# Mutating a helical minibinder against a helix-turn-helix domain

The target is a helix-turn-helix DNA-binding domain protein.

Target sequence: MKVLITRGVHRVLTAIHDAPAPPTGLEICRTTGKGSGTVYPILDRLGRAGWIGTRPHPTRDGAWVYHLTYLGQLRAGLEPAARRE

Starting design: MSKEELLKIVKIARPIIAKLLDDKSLSEETLESLDSIMSQFYQFSFPVENGIDASKIKKSVIKALEKLEEIIERLQ

Structure prediction before any mutation:
């Protein structure tokens, strides 16, 4: 496990966790107010650590959405997304 | 094109896309395309633990680079 939870990392994790549906990277930028040069590298680090996963966007070909894995939720101290059902 | 050569190109392209993604004057359609391209570039850097074949991701990234060129030409 190689991810430090900086303020930026925590904001990205929270944006993914709190989103009503798994967001794109662009949506995460908008929610966090952080530039793409900050957000996408954070997503890469989280993905490499297994804290987030990607899925194809439901309607836009070639686009991806992000979700927290169970490990990501535990490490970030966030409640599992299944609770929103 | 080798994976190493492609990674070098992706590294050069990423800051260009980042600058464009932060440009609020671009259309939503263009921003969504740039998001897709950037996501595919970072997916190429991910380990293949997500069950995605590395050569399939490589083809996807080459296509994303072609689309990036098209977007940049249109913005000139």
């Amino acid at each position: 496990m190689k991810v430090l939870i900086t303020r930026g990392v925590h904001r990205v994790l929270t944006a993914i966790h709190d989103a009503p549906a798994p967001p794109t990277g662009l949506e995460i930028c908008r929610t966090t107010g952080k530039g793409s040069g900050t957000v996408y590298p954070i997503l890469d680090r989280l993905g490499r650590a297994g804290w987030i996963g990607t899925r194809p966007h439901p309607t836009r070909d070639g686009a991806w959405v992000y979700h927290l894995t169970y490990l990501g939720q535990l490490r970030a101290g966030l409640e599992p997304a299944a609770r929103r059902e | 094109m080798s994976k190493e050569e492609l990674l070098k190109i992706v590294k050069i392209a990423r800051p260009i896309i980042a600058k464009l993604l932060d440009d609020k004057s671009l259309s939503e359609e263009t921003l969504e395309s740039l998001d897709s391209i950037m996501s595919q570039f970072y997916q190429f850097s991910f380990p293949v633990e997500n069950g995605i074949d590395a050569s399939k991701i490589k083809k996807s990234v080459i296509k994303a680079l072609e689309k990036l060129e098209e977007i940049i030409e249109r913005l000139q």

The 76-residue binder meets the target with its first two helices. From helix 1, A18 and D22 hydrogen-bond to target S36, and L21 lies against target S36 and Y40. On helix 2, E28 and E32 form salt bridges with target R30 and R60, while D35 hydrogen-bonds to target Y40 and the backbone of target G25 and L26. Binder S36 and Q40 bond to the backbone of target G62. Farther along, binder M38 and Y42 meet target Y40, binder S39 meets target W64, and binder F46 rests against target G47.

All structures and binding effects here are computed predictions, not measurements. Each trial is compared with the parent, the best design up to that point.

## Helix 2 and the helix 1 contacts

Trial 1 makes S33→T and S45→A, and predicted binding is essentially unchanged. Binder position 33 has no lasting contact with either side chain, and position 45 only gives up a glancing touch with target D44 and R48. New hydrogen bonds appear elsewhere, to target R60 and A63, but the starting design remains the parent.

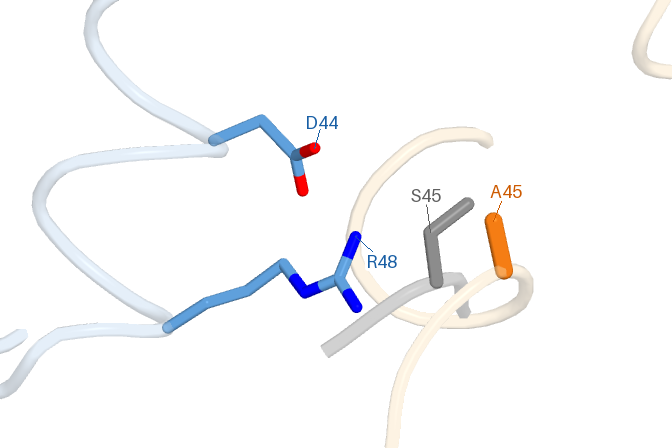
S45→A near target D44 and R48, with the old side chain gray, the new one orange and target residues blue. Dashes in these pictures mark polar contacts in a single prediction; some don't hold up in repeat predictions, and the text doesn't count them.

Trial 2 combines D22→G, E32→D, F46→M and I52→N, and comes out far behind in the prediction. No reliable binding mode emerges. Glycine cannot supply the side-chain hydrogen bonds that binder D22 makes to target S36, a plausible cost, though the mutations cannot be separated.

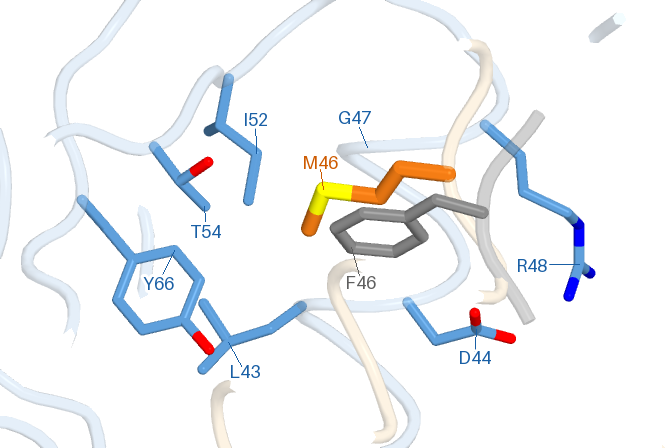
F46→M among target L43, D44, G47 and R48.

Trial 3 introduces D22→E, S39→R, Y42→A and F46→L. Predicted binding is sharply reduced, and the binder's placement becomes uncertain. Alanine removes the ring that covered target Y40, P41 and D44, while arginine brings a long, charged chain toward target W64. Either could contribute.

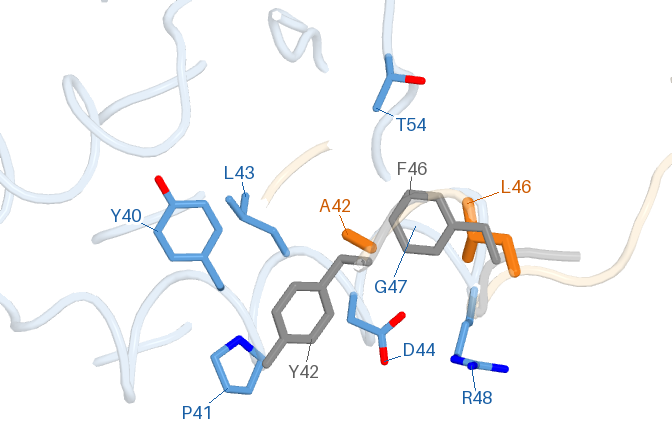
Y42→A and F46→L, laid onto the earlier design's pose, near target Y40, P41, D44 and G47.

Trial 4, with D22→S, S36→E, Q40→M and Q43→Y, is expected to be a much weaker binder. There is no trustworthy complex to inspect. In the parent, binder S36 and Q40 both hydrogen-bond to the backbone of target G62, and glutamate and methionine may be poor substitutes there. The bonds from binder D22 are also at risk.

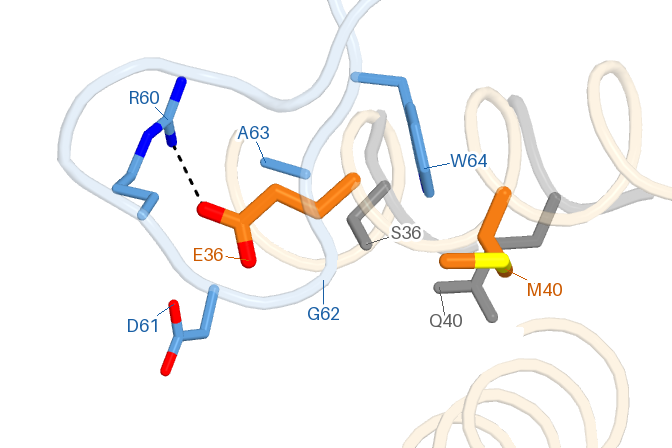
S36→E and Q40→M beside target R60, D61, G62, A63 and W64.

## Acidic side chains and their neighbors

Trial 5 pairs E28→Q with E32→D and comes out behind in the prediction. Binder D32 keeps the salt bridge to target R60 and adds a backbone hydrogen bond. Binder Q28, however, offers target R30 only a hydrogen bond in place of a salt bridge, making that lost charge the likelier cause.

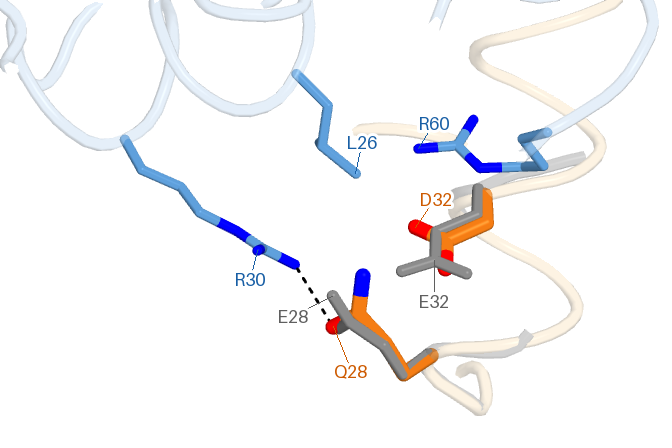
E28→Q and E32→D with target L26, R30 and R60.

In trial 6, D35→E and Y42→K are predicted to be severely damaging, leaving the docking unresolved. Binder D35 sits at the start of a target helix, where the exposed backbone NH groups of G25 and L26 suit a carboxylate. Glutamate may overshoot this site, but the simultaneous loss of the binder's Y42 ring could matter as much.

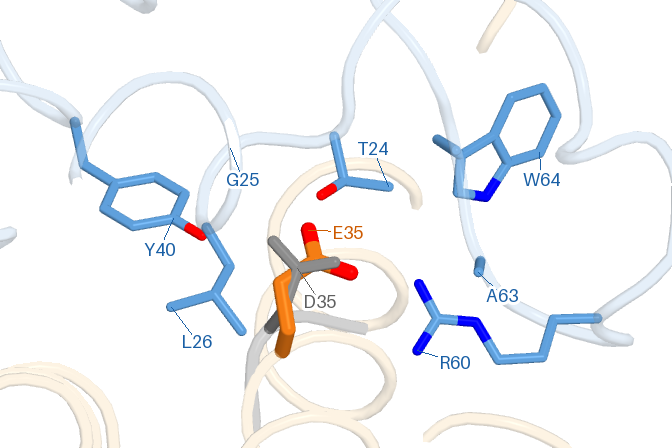
D35→E near target T24, G25, L26 and Y40.

## Around the target's R60–A63 loop

Trial 7 brings together L31→F, E32→A, S36→R and Q43→K, and predicted binding drops steeply. The model finds no convincing arrangement. Alanine cannot form the salt bridge to target R60, and arginine at binder position 36 may crowd the loop at target G62 and A63.

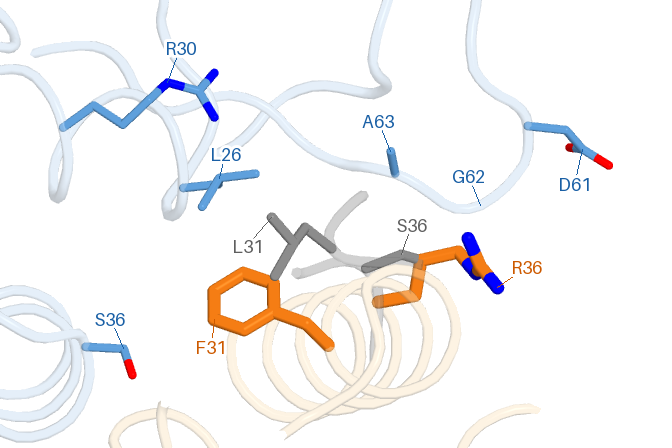
S36→R and L31→F with target L26, R30, G62 and A63.

Trial 8 tries D22→S and S36→Y and falls far behind in the prediction, again without a dependable pose. Serine may be too short to reproduce binder D22's bonds to target S36, and tyrosine may be too large for the space beside target G62. The pair does not show which matters more.

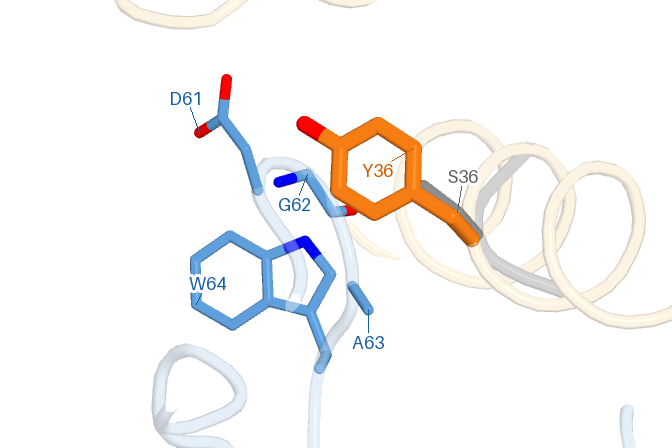
S36→Y, laid onto the earlier design's pose, beside target D61, G62, A63 and W64.

In trial 9, S36→I alone is predicted to be tolerated. Isoleucine trades the hydrogen bond to target G62 for nonpolar contact with target G62 and A63, while binder A18 loses some contact with target S36. That hydrogen bond appears replaceable, but with no clear gain the parent keeps serine.

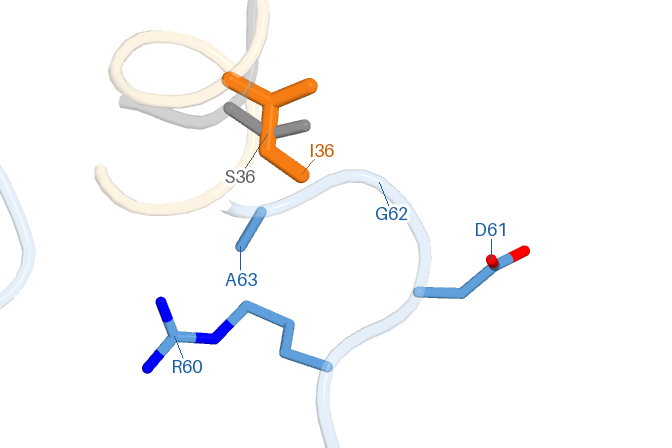
S36→I against target R60, D61, G62 and A63.

## The far end of helix 2 and the target's loops

Trial 10 makes F46→A, and predicted binding is improved. The phenylalanine lay against target G47, whereas alanine contacts target R48. A smaller side chain may let this end of the helix settle more comfortably against the target. This design becomes the parent.

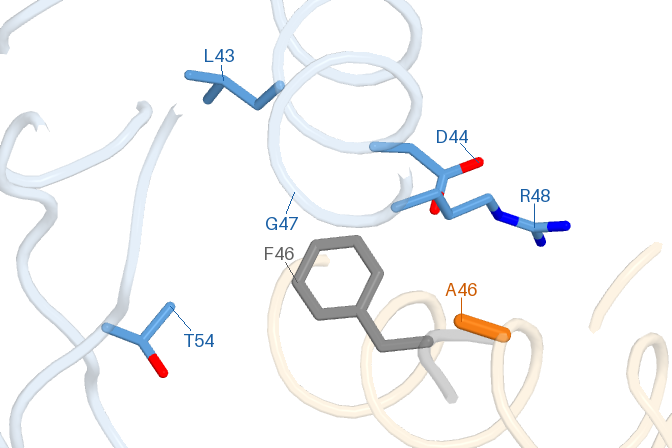
F46→A near target D44, G47 and R48.

Trial 11 adds S36→L, which is predicted to be highly damaging. Leucine loses the hydrogen bond to target G62 and touches target G62 and A63, just as isoleucine did, so the contacts do not explain the difference. Side-chain shape may matter, although the parents also differ at position 46.

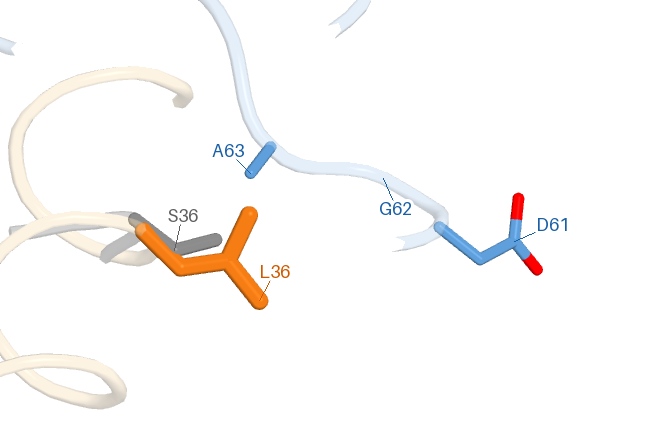
S36→L against target D61, G62 and A63.

Trial 12, carrying A18→S, D22→E, S45→A and E49→R, is expected to be a weaker binder. Binder position 18 keeps its backbone hydrogen bond, but E22 merely grazes target G35 and S36, losing the aspartate's bonds. Binder R49 reaches target G47 and R48, yet replaces a salt bridge to R48 with a like charge. Both losses are plausible causes.

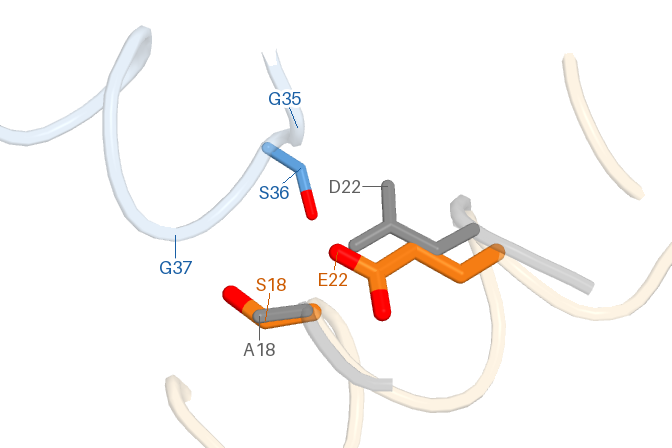
D22→E and A18→S beside target G35, S36 and G37.

## The target's strands and R60

With S39→F and I52→V, trial 13 comes out ahead in the prediction. Serine touched only target W64, while phenylalanine spreads across target T54, W64 and Y66, a largely aromatic surface well suited to a ring. Binder L31 also gains contact with target L26 and binder Y42 with target P41, while binder S36 loses target A63. Position 52 stays off the interface, so F39 is the likelier contributor. Both mutations are carried forward.

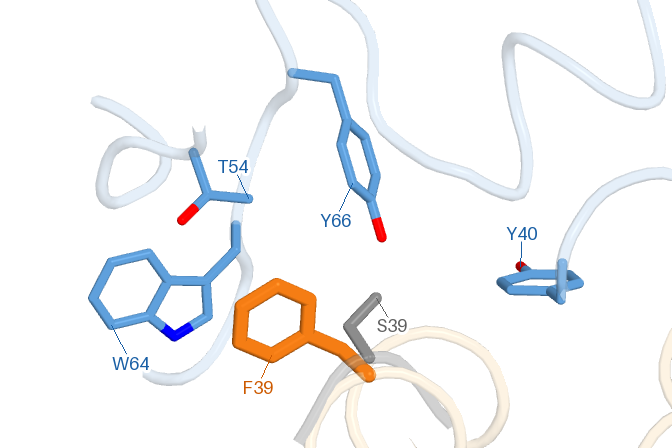
S39→F among target Y40, T54, W64 and Y66.

Trial 14 tests E32→D alone, and predicted binding is about the same. The shorter acid still forms a salt bridge with target R60, though binder L31 loses contact with target L26. This supports E28→Q as the cost in trial 5, albeit on a different parent. E32 is retained.

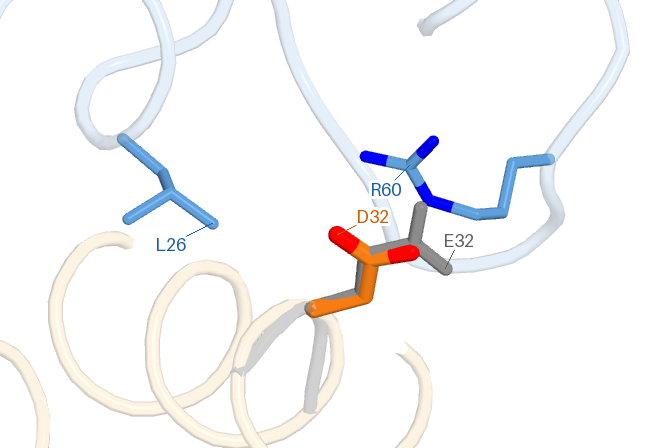
E32→D with target L26 and R60.

Trial 15 combines V10→L, E32→Q, S45→A and E49→D, a set predicted to be advantageous. Binder Q32 stays against target R60 without a salt bridge, and binder D49 preserves the one to target R48. Binder A45 only brushes target R48, and L10 makes no persistent contact. Nothing here clearly accounts for the gain, but the charge pair with target R60 appears dispensable. All these mutations enter the parent.

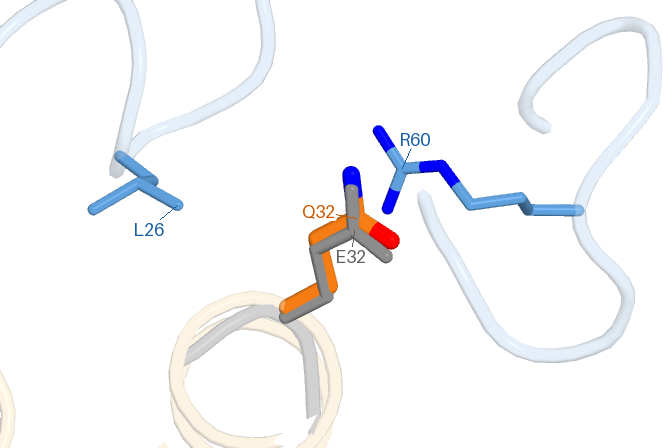
E32→Q with target L26 and R60.

## Within the binder's helices and along the contact face

Trial 16 makes I17→V and P47→M and is expected to be a stronger binder. Neither position holds a steady contact with the target. Binder D49 gains packing against target R48, while binder A18 loses some against target S36. Proline disrupts helical hydrogen bonding, so replacing it may steady helix 2, though a role for V17 cannot be excluded. This is the new parent.

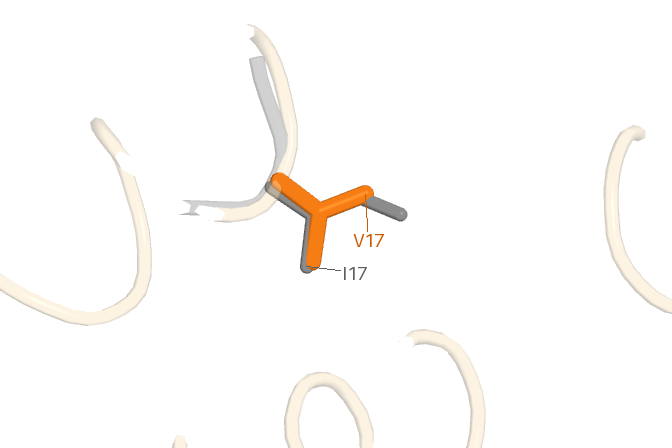
I17→V, with no target residue close enough to be drawn.

Trial 17 applies Q32→E, F39→S, A46→F and E70→K, and predicted binding is reduced. Binder S39 keeps target W64 but loses T54 and Y66. Binder E32 adds a backbone hydrogen bond to target R60, binder F46 leans on target R48, and binder K70 stays off the interface. The result fits the earlier preference for a ring at 39 and a small residue at 46, without isolating either.

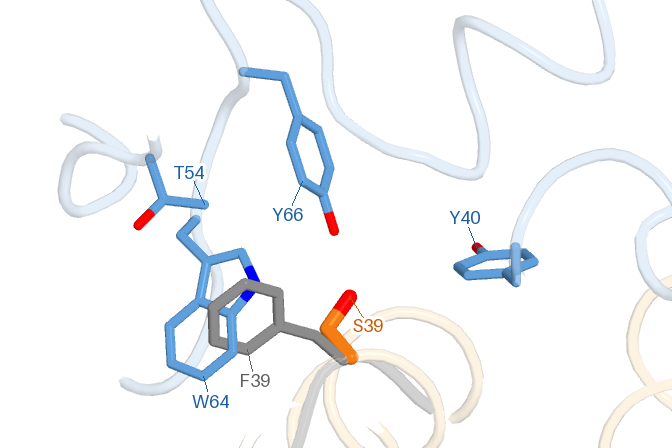
F39→S near target Y40, T54, W64 and Y66.

In trial 18, D22→H with D35→E lands far behind in the prediction, and no well-defined complex is obtained. Both aspartates make short-reach hydrogen bonds, D22 to target S36 and D35 to target G25, L26 and Y40. Larger replacements probably disturb that geometry at one site or both.

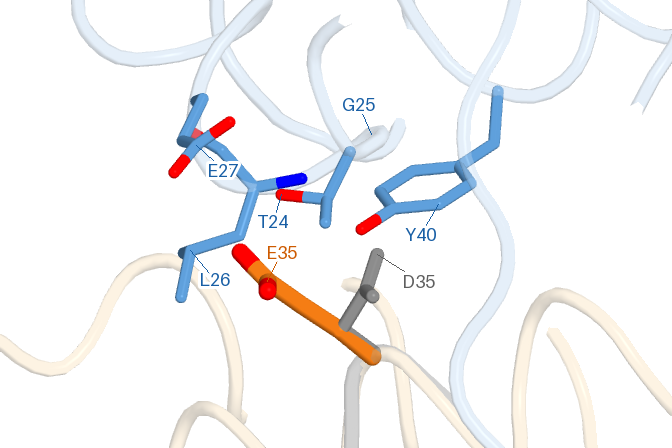
D35→E, laid onto the earlier design's pose, near target G25, L26 and Y40.

In trial 19, L21→F and A46→G are predicted to be damaging. Binder F21 retains target S36 and Y40 and also reaches target L26, while binder G46, like alanine, only skims target R48. The contacts show no obvious loss. Glycine may loosen the helix, or the ring may fit less well than leucine.

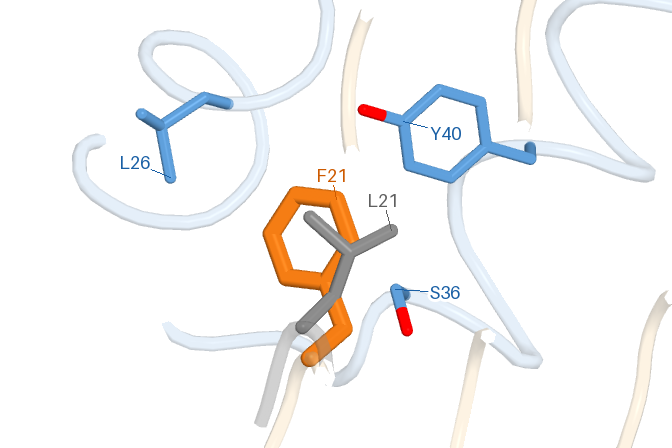
L21→F with target L26, S36 and Y40.

## The resulting complex

The best design overall comes from trial 16. It carries V10→L, I17→V, E32→Q, S39→F, S45→A, F46→A, P47→M, E49→D and I52→V. It comes out far ahead of the starting design in the prediction, with a confidently modelled interface.

Final design: MSKEELLKILKIARPIVAKLLDDKSLSEETLQSLDSIMFQFYQFAAMVDNGVDASKIKKSVIKALEKLEEIIERLQ

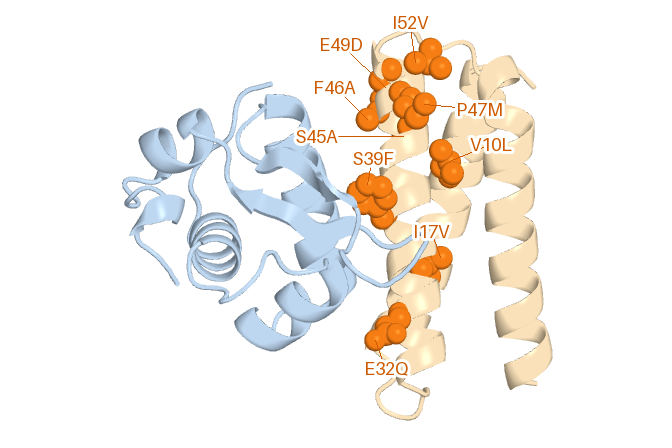
The whole final complex, with the target pale blue, the binder pale orange and side chains that differ from the start as orange spheres.

## What this target wants from a binder

The predictions favor aspartates at binder positions 22 and 35, bonding to target S36 and to target G25, L26 and Y40. Every variant replacing either fares worse, though always alongside other mutations. They also favor a nonpolar face, with binder L21, M38 and Y42 around target Y40, L31 against target L26, and an aromatic ring at 39 over target T54, W64 and Y66.

At the edges, the favored designs keep acids at binder positions 28 and 49, opposite target R30 and R48. Position 32, beside target R60, accepts glutamate, aspartate or glutamine. Alanine is preferred to phenylalanine at 46, and removing the proline at 47 may help.

Beside target G62, binder position 36 takes serine, or isoleucine in the starting design, but the predictions argue strongly against leucine. On the weaker evidence of combined mutations, they also discourage large or charged residues there, loss of the ring at 42, a positive charge at 49 and glycine at 46.